# A nanobody against the helices and strand of a RelE/ParE family toxin

The surface covered by the binder had a helical part, running from E13 to E32, and a neighboring strand, S5 to F8. It mixed nonpolar side chains with charged ones such as E13, K25 and E32. It belonged to a type II toxin-antitoxin system RelE/ParE family toxin from the Parcubacteria group.

Target sequence: MIHYSIHFTKRSEDDAVRLDSSILKRISVAIETKLSVDPVRFGKPLGYSLRYVRTLRIGDWRVLYQISRTTVIILTIRHRREGYGDLS

Starting nanobody sequence: QVKLEESGGGSVQTGGSLRLTCAASGRASNILAMGWFRQAPGKEREFVSGINLDDGSTGYADSVKGRFTISRDNAKNTVDLQMNSLKPEDTAIYYCAARFLYGVSRDPGEYNYWGQGTQVTVSS

Here is the predicted structure of the unmutated complex.
């Protein structure tokens, strides 16, 4: 069983800093229990124009990431689509 | 936005003790774990000890187990490293580090914020 190191980009660090603490904790637990263990199984490819980018869903939030050997690189953390986010 | 400040470094003789303190300020409420790393001249930065700020669980490098103790102080927003029975090979710059993720990590790449470091020198 491989353990994946989790690295944040400056963009995803900025995203994390802006999150409410309770939301960040939920996302952090999900990253640690899912992406550090099996980032292929727990996330989905984002698709066409963002090759090698995967997404993990946590409630209304999405963690976008890439896998590089045994490292998971967290690219950004965002709320689901725009209109849904601030109205929902 | 998170600032980490180390203090307590200095020079001691073999067998001596030092206590390092790391104070977190700024948007520190998003920090879930903190740790200490050290770097001796010509060597890579290595893990020393870490603590999960949620449940208080700790981790130590094998080379410091039984000699070093990491602790947290909720009232002061600080993390301390008590270093006893110091040896010349403990000589290094000691860095405080903090991360968003739950759990102690031995990989410096998983830490999001770093202090400037404090020198610890152990003479024969």
């Amino acid at each position: 069983m491989i353990h994946y190191s989790i690295h944040f980009t400056k963009r995803s660090e900025d995203d994390a800093v802006r999150l409410d603490s309770s939301i960040l904790k939920r996302i952090s637990v999900a990253i640690e229990t899912k992406l550090s263990v099996d980032p292929v199984r727990f996330g989905k490819p984002l698709g066409y124009s963002l090759r090698y980018v995967r997404t993990l869903r946590i409630g209304d939030w999405r963690v976008l990431y890439q896998i590089s050997r045994t490292t998971v690189i967290i690219l950004t953390i965002r709320h689901r689509r725009e209109g849904y986010g601030d109205l929902s | 936005q998170v600032k980490l400040e180390e203090s307590g470094g200095g020079s001691v003789q073999t067998g001596g003790s030092l206590r390092l303190t790391c104070a977190a300020s700024g948007r520190a409420s998003n920090i879930l774990a903190m740790g200490w790393f050290r770097q001796a001249p010509g060597k890579e930065r290595e893990f020393v000890s870490g603590i999960n700020l949620d449940d208080g669980s700790t981790g130590y490098a094998d080379s410091v187990k039984g000699r070093f103790t990491i602790s947290r102080d909720n009232a002061k927003n600080t993390v301390d490293l008590q270093m006893n029975s110091l040896k010349p090979e403990d000589t290094a710059i000691y860095y405080c580090a903090a991360r968003f993720l739950y759990g102690v990590s031995r990989d410096p790449g998983e830490y999001n914020y770093w202090g400037q470091g404090t020198q610890v020198t152990v003479s024969s």

Every structure and binding effect described here was computed, and none was measured. Residues are numbered sequentially along each chain, not by an antibody scheme. Each mutant was made from, and compared with, the best design so far, called the template. Mutations always refer to the binder.

## CDR1 and the end of CDR3

R27K altered a CDR1 arginine that lay against target V17 and hydrogen-bonded to its backbone. The predicted stability of the complex was essentially unchanged, and the template was kept. Lysine held the nonpolar contact without the hydrogen bond, which suggested that this bond contributed little.

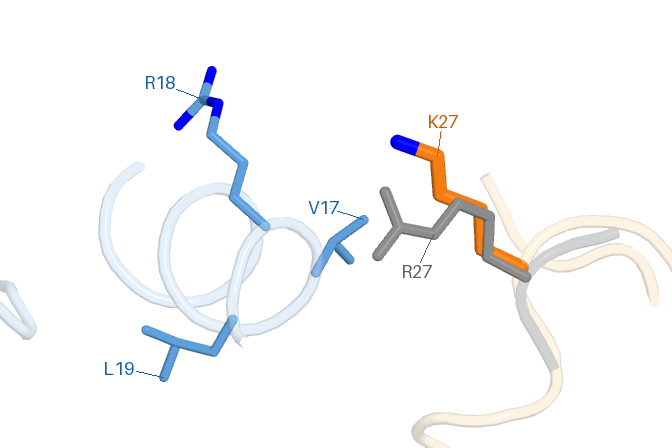
R27K near target V17, R18 and L19, with the old side chain in gray, the new one in orange and target residues in blue. Only one of the repeated predictions is pictured each time, with dashes for its possible hydrogen bonds; the text counts only contacts that most of the models share.

G109L and N112Q came together in CDR3, where G109 had only grazed target I6 and H7, and N112 had touched and hydrogen-bonded to target E13. The pair was predicted to destabilize the complex. L109 merely brushed H7, while Q112 touched E13 without the bond. Binder Y102 gained contact with target S28, but binder N30 and F100 lost some of their interactions. The longer amide may have fitted E13 poorly, although the leucine could also have been responsible.

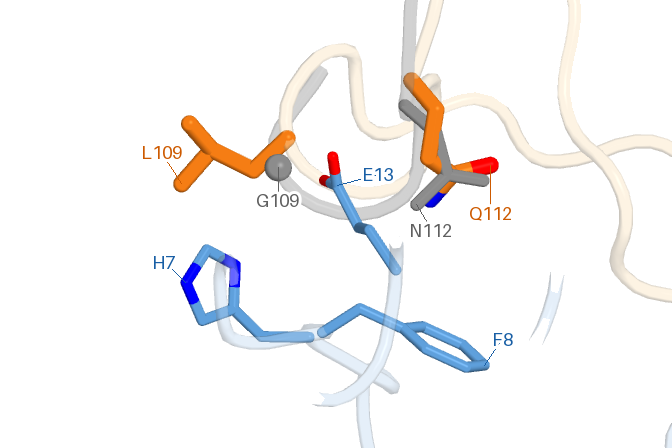
G109L and N112Q with target H7, F8 and E13.

E110F replaced a glutamate that rested against target S5 and I6 and hydrogen-bonded to the I6 backbone. Computation indicated a destabilized complex. The mutant could not be placed reliably on the target. A phenyl ring cannot stand in for a carboxylate as a partner for the backbone, which probably mattered here.

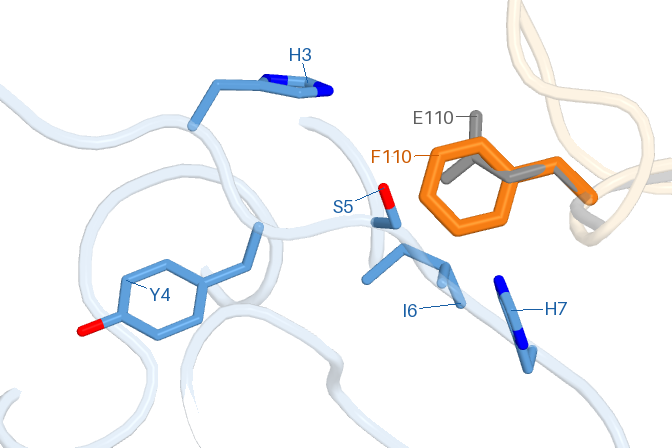
E110F laid onto the template's pose, beside target H3 through H7.

## CDR3 on the helical face

F100D changed a ring that lay among target E13, A16, V17 and L24, at a position whose backbone bonded to target S28. Strong destabilization was predicted. No dependable binding geometry emerged. Aspartate presumably gave up the nonpolar contact while bringing a negative charge close to E13.

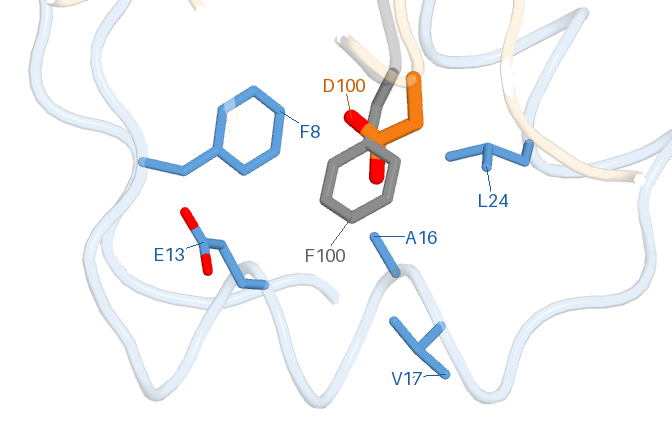
F100D laid onto the template's pose, among target F8, E13, A16, V17 and L24.

Y102R replaced a tyrosine whose only steady interaction was a backbone hydrogen bond to target S28. It was predicted to stabilize the complex and became the template. Arginine lay along target E32 and formed a salt bridge with it, apparently putting an underused side chain to work. The gain came even though binder N30 lost its bonds to the backbone of target A16 and V17, and binder D54 lost its salt bridge to target K25.

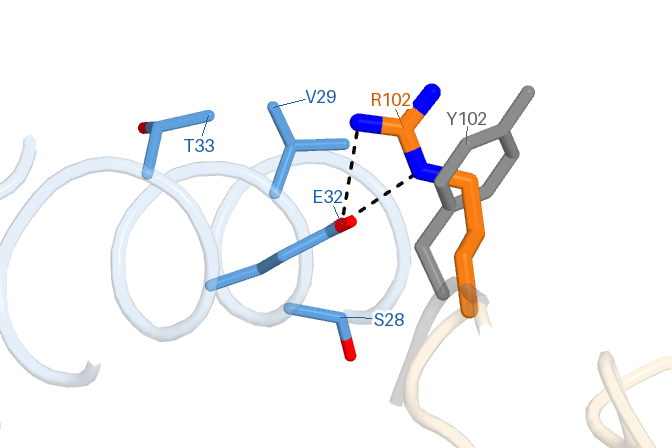
Y102R with target S28, V29, E32 and T33.

## The CDR1 rim and the strand

S29T added a methyl group to a CDR1 serine with no steady target contact. The model showed no appreciable change in stability, so the Y102R template stayed. Threonine just reached target S21, as might be expected at the rim. The salt bridge from binder R102 to target E32 also disappeared, without an evident cost.

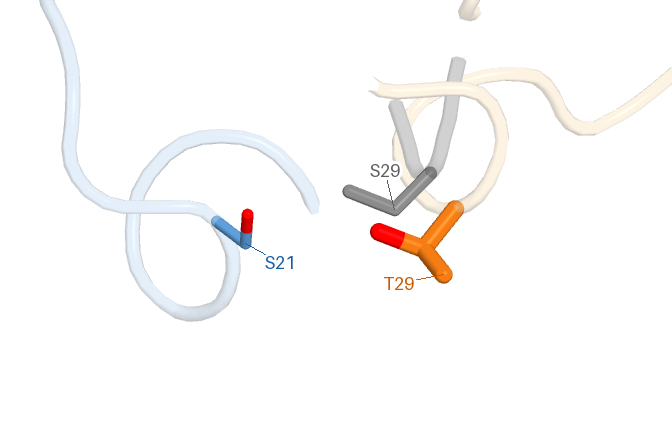
S29T beside target S21.

D107E lengthened a CDR3 aspartate that hydrogen-bonded to target S5 and H7. This mutant was predicted to destabilize the complex. Glutamate kept the bond to S5 but lost the one to H7. Since the charge was the same, the extra methylene had probably carried the carboxylate out of position.

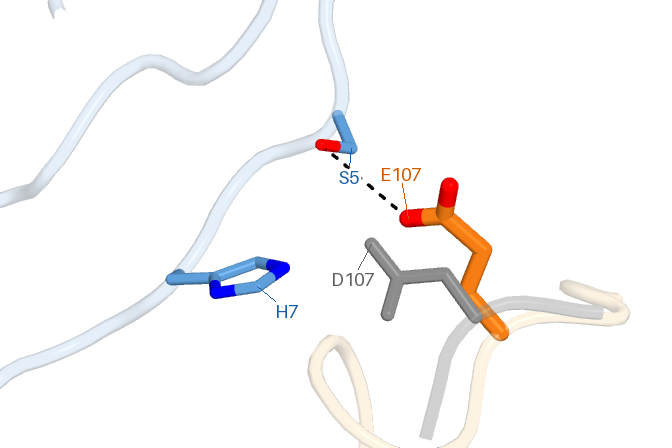
D107E with target S5 and H7.

## Both sides of the interface

F100L was combined with D107R. In this template, F100 touched target F8, E13, A16 and L24 and bonded through its backbone to S28, while D107 bonded to target S5 and H7. Together, the mutations strongly destabilized the modelled complex. Leucine reached only F8 and E13, and arginine bonded only to S5. Binder R99 took over the salt bridge to target E32 from R102, and binder N30 regained its bonds to the target backbone. These gains apparently could not offset the losses, for which neither mutation could be blamed alone.

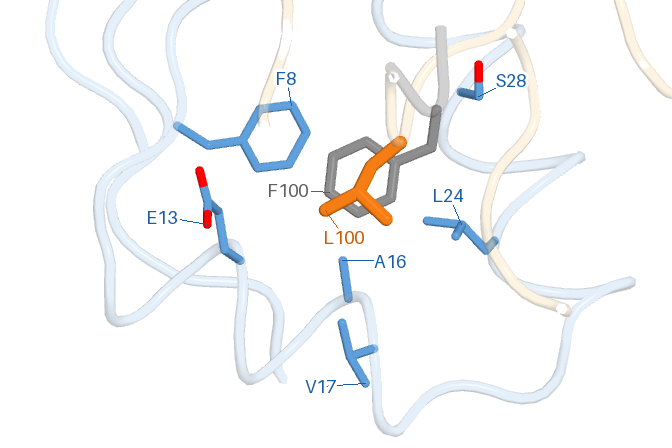
F100L with target F8, E13, A16, V17, L24 and S28.

N30W and E110Y introduced aromatic rings where CDR1 N30 had touched target S21 and L24, and E110 had touched target S5 and bonded to the I6 backbone. The prediction was a large destabilization. The pose was too uncertain for new contacts to be assigned. Either ring might have crowded its site, so the mutant said little about position 30 by itself.

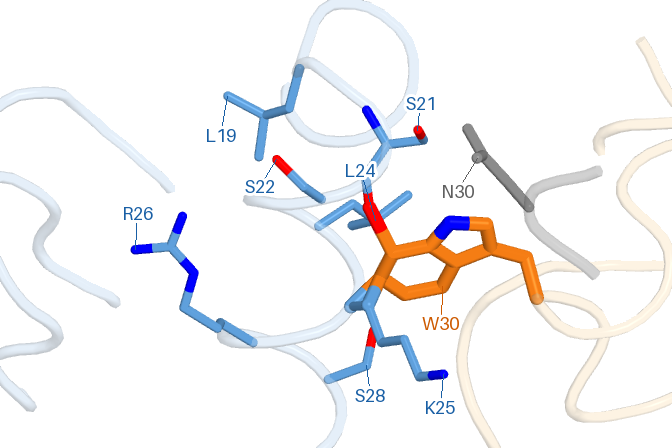
N30W near target L19, S21, L24, K25 and S28.

E110W, on its own, replaced the same glutamate beside target S5 and I6. It was predicted to destabilize the complex severely. As with phenylalanine, no trustworthy pose was found. The strand edge seemed to suit a flexible hydrogen-bond acceptor better than a bulky ring.

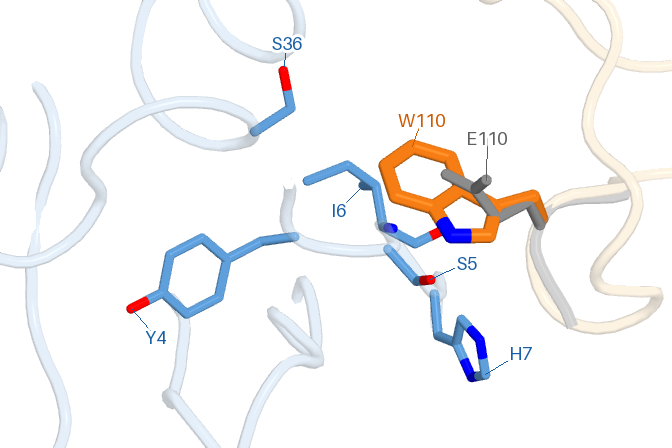
E110W laid onto the template's pose, near target Y4 through H7 and S36.

## The patch around F8, A16 and L24

F100S put a small polar residue in place of the ring that contacted target F8, E13, A16 and L24. The computed complex was greatly destabilized. Its geometry remained unresolved. Serine is uncharged, so repulsion from E13 was unlikely to be the whole explanation for the aspartate result.

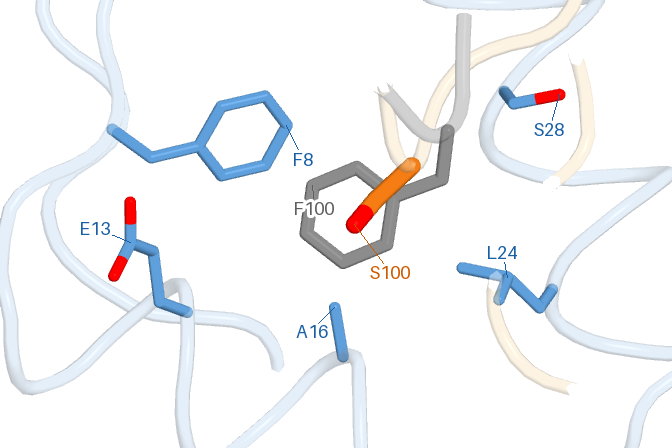
F100S with target F8, E13, A16, L24 and S28.

F100E altered that ring again, this time alongside Y111H, at a CDR3 tyrosine that only skimmed target E13. A large destabilization was predicted for the pair. Neither new side chain could be located with confidence. An acid on a mostly nonpolar patch was the likelier cause, but the histidine was never tested separately.

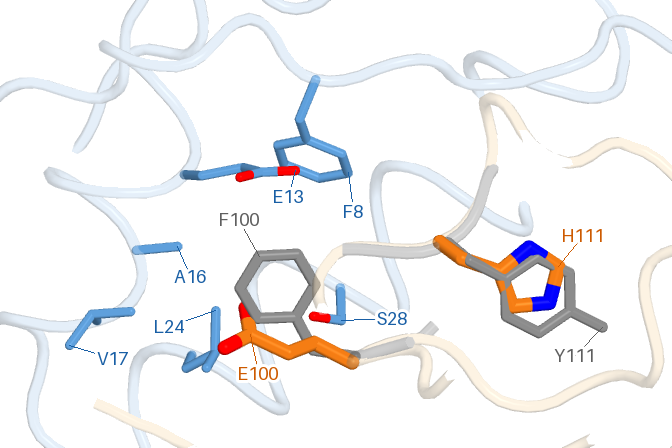
F100E and Y111H laid onto the template's pose, near target F8, E13, A16, V17, L24 and S28.

F100G removed the side chain that lay over this patch. According to the prediction, it strongly destabilized the complex. There was no reliable pose, even though glycine retains the backbone groups needed to bond to target S28. Taken together, the mutants pointed to the ring's broad nonpolar surface as an anchor, although glycine may also have loosened the loop.

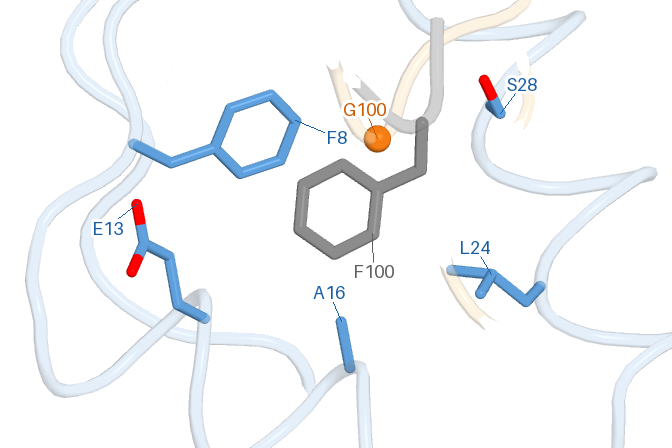
F100G with target F8, E13, A16, L24 and S28.

## The strand and its helical neighbors

D107Y exchanged the aspartate bonded to target S5 and H7 for a large aromatic residue. Marked destabilization was the computed result. The binder found no well-defined position. Tyrosine can form hydrogen bonds, but its hydroxyl probably lay too far out to reproduce those of aspartate.

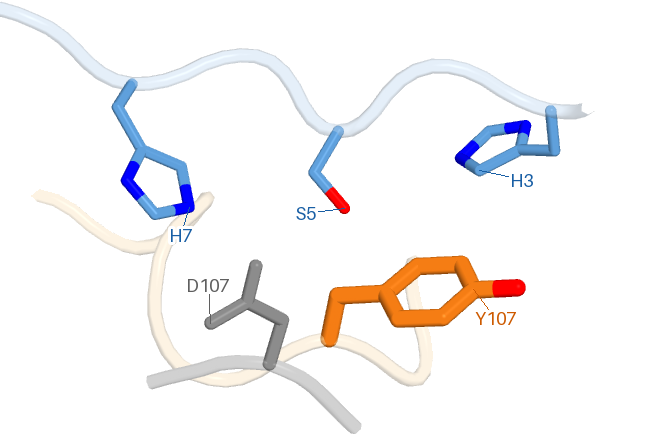
D107Y near target H3, S5 and H7.

D107H offered target S5 and H7 a smaller, polar ring in place of the aspartate. It too was predicted to destabilize the complex greatly, and its pose was uncertain. Glutamate had been the mildest substitution here, suggesting that the carboxylate mattered and that its reach mattered as well.

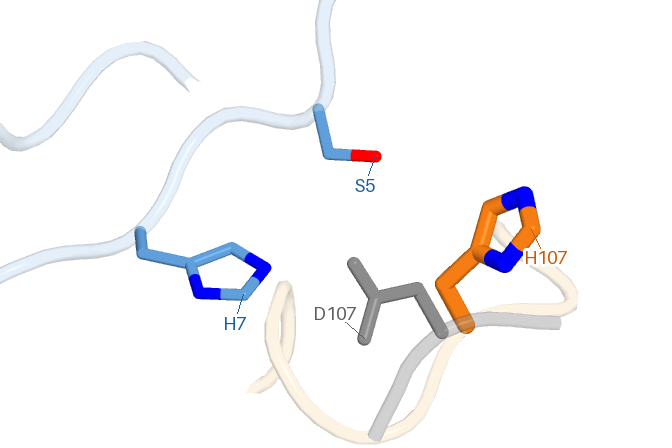
D107H with target S5 and H7.

L101F enlarged a CDR3 leucine nestled between target I6 and F8 on the strand and S28 and I31 on the helix. The mutation sharply destabilized the predicted complex. No convincing pose remained. Both residues are hydrophobic, so shape was the likely problem: a rigid, flat ring may not fit where a branched chain did.

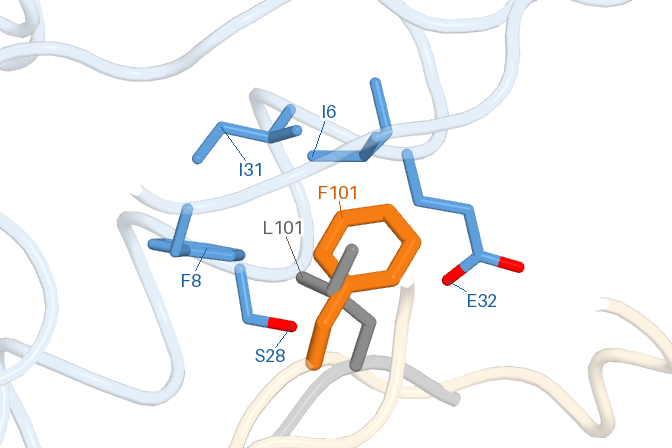
L101F among target I6, F8, S28, I31 and E32.

## The helix from K25 to E32

D54E in CDR2 was paired with G103S in CDR3, and neither old residue had a steady target contact in the template. The pair was predicted to stabilize the complex, and both mutations joined Y102R in the new template. E54 lay against target K25 and formed a salt bridge, while S103 bonded to target E32 through both backbone and side chain. Binder L101 also reached E32, R102 traded its close contact with E32 for a backbone bond, and N30 recovered its bond to the backbone of target V17. Longer reach at 54 and a new hydroxyl at 103 were both plausible contributors, but their effects were not separated.

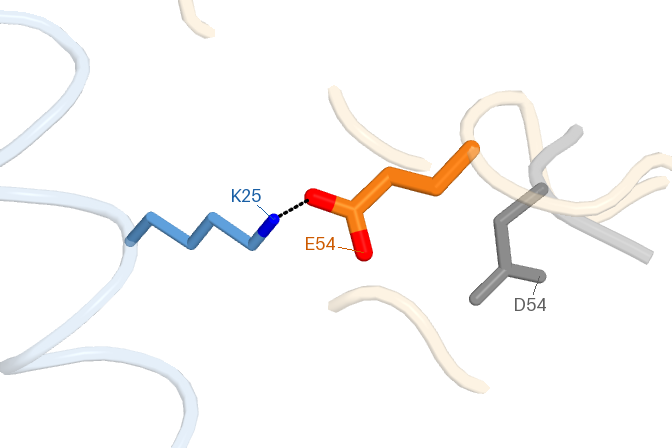
D54E beside target K25.

D55T changed the adjacent CDR2 aspartate, which had no steady partner on the target. Predicted stability stayed about level, and the mutation was not carried forward. Threonine found no partner either, and binder E54 lay less closely against target K25. Position 55 appeared to sit outside the working interface.

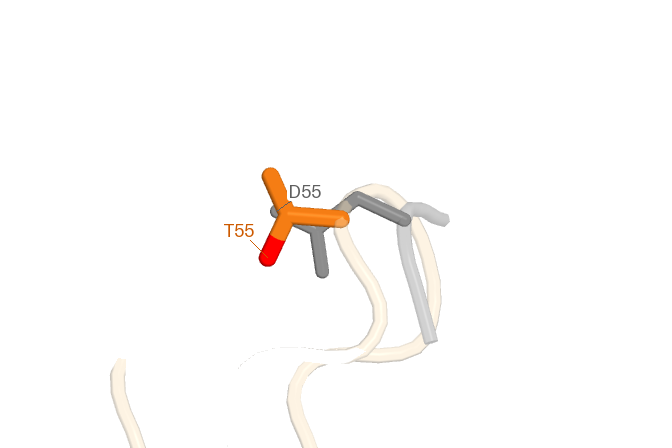
D55T, with no target residue close enough to be drawn.

R102F replaced the arginine that held target E32 by a salt bridge and a backbone hydrogen bond. It was predicted to stabilize the complex and became the template. Phenylalanine kept the backbone bond and spread across target K25, S28 and V29. Binder L32 gained contact with K25, while E54 loosened against it and R27 lost its bond to the backbone of target V17. Covering the valine and the lysine's aliphatic stem probably outweighed an exposed salt bridge. The original tyrosine had not made these contacts, but it was tested before the changes at 54 and 103, so its hydroxyl could not be singled out as the reason.

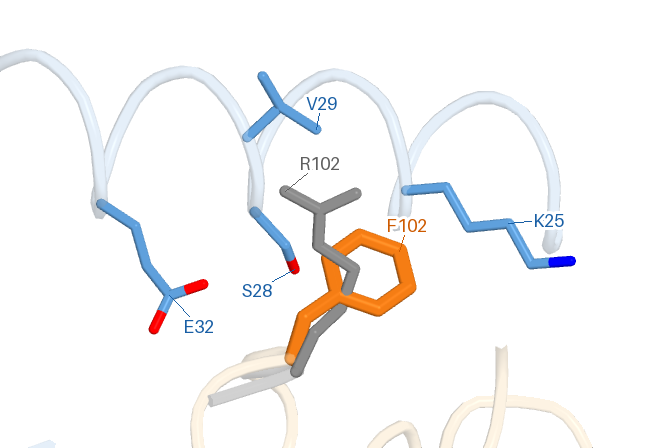
R102F with target K25, S28, V29 and E32.

## What the target wants from a binder

The best design carried D54E, Y102F and G103S. Its interface was modelled with confidence, and it was predicted to form a far more stable complex than the starting nanobody.

Final sequence: QVKLEESGGGSVQTGGSLRLTCAASGRASNILAMGWFRQAPGKEREFVSGINLEDGSTGYADSVKGRFTISRDNAKNTVDLQMNSLKPEDTAIYYCAARFLFSVSRDPGEYNYWGQGTQVTVSS

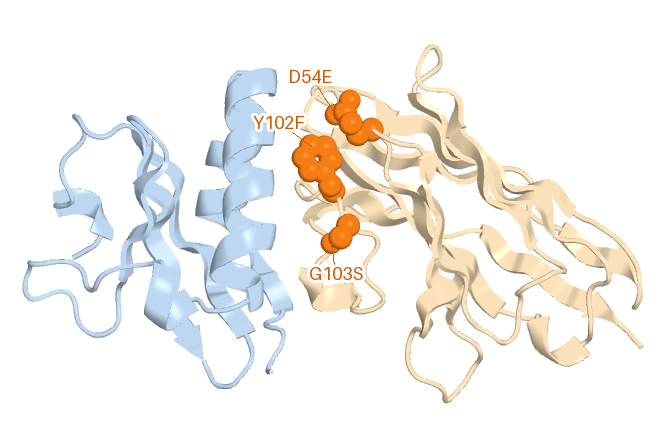
The final complex, with the target in pale blue, the binder in pale orange and side chains that differ from the start as orange spheres.

The predictions favored a hydrophobic CDR3 core: phenylalanine at 100 over target F8, E13, A16 and V17, leucine at 101 between strand and helix, and phenylalanine at 102 across target K25, S28 and V29. Around it they favored well-placed polar groups, with binder E54 facing target K25 and S103 facing target E32, as a pair, and E110 at the backbone of target I6. Aspartate was preferred at 107, although its bonds to the strand were not steady in the final model. Binder N30 and N112 also supplied hydrogen bonds, but were only ever mutated in pairs.

The predictions argued against small or acidic residues at 100, a phenyl ring at 101, longer or aromatic side chains at 107, and aromatics at 110. The modest changes tried at 27, 29 and 55 made little computed difference.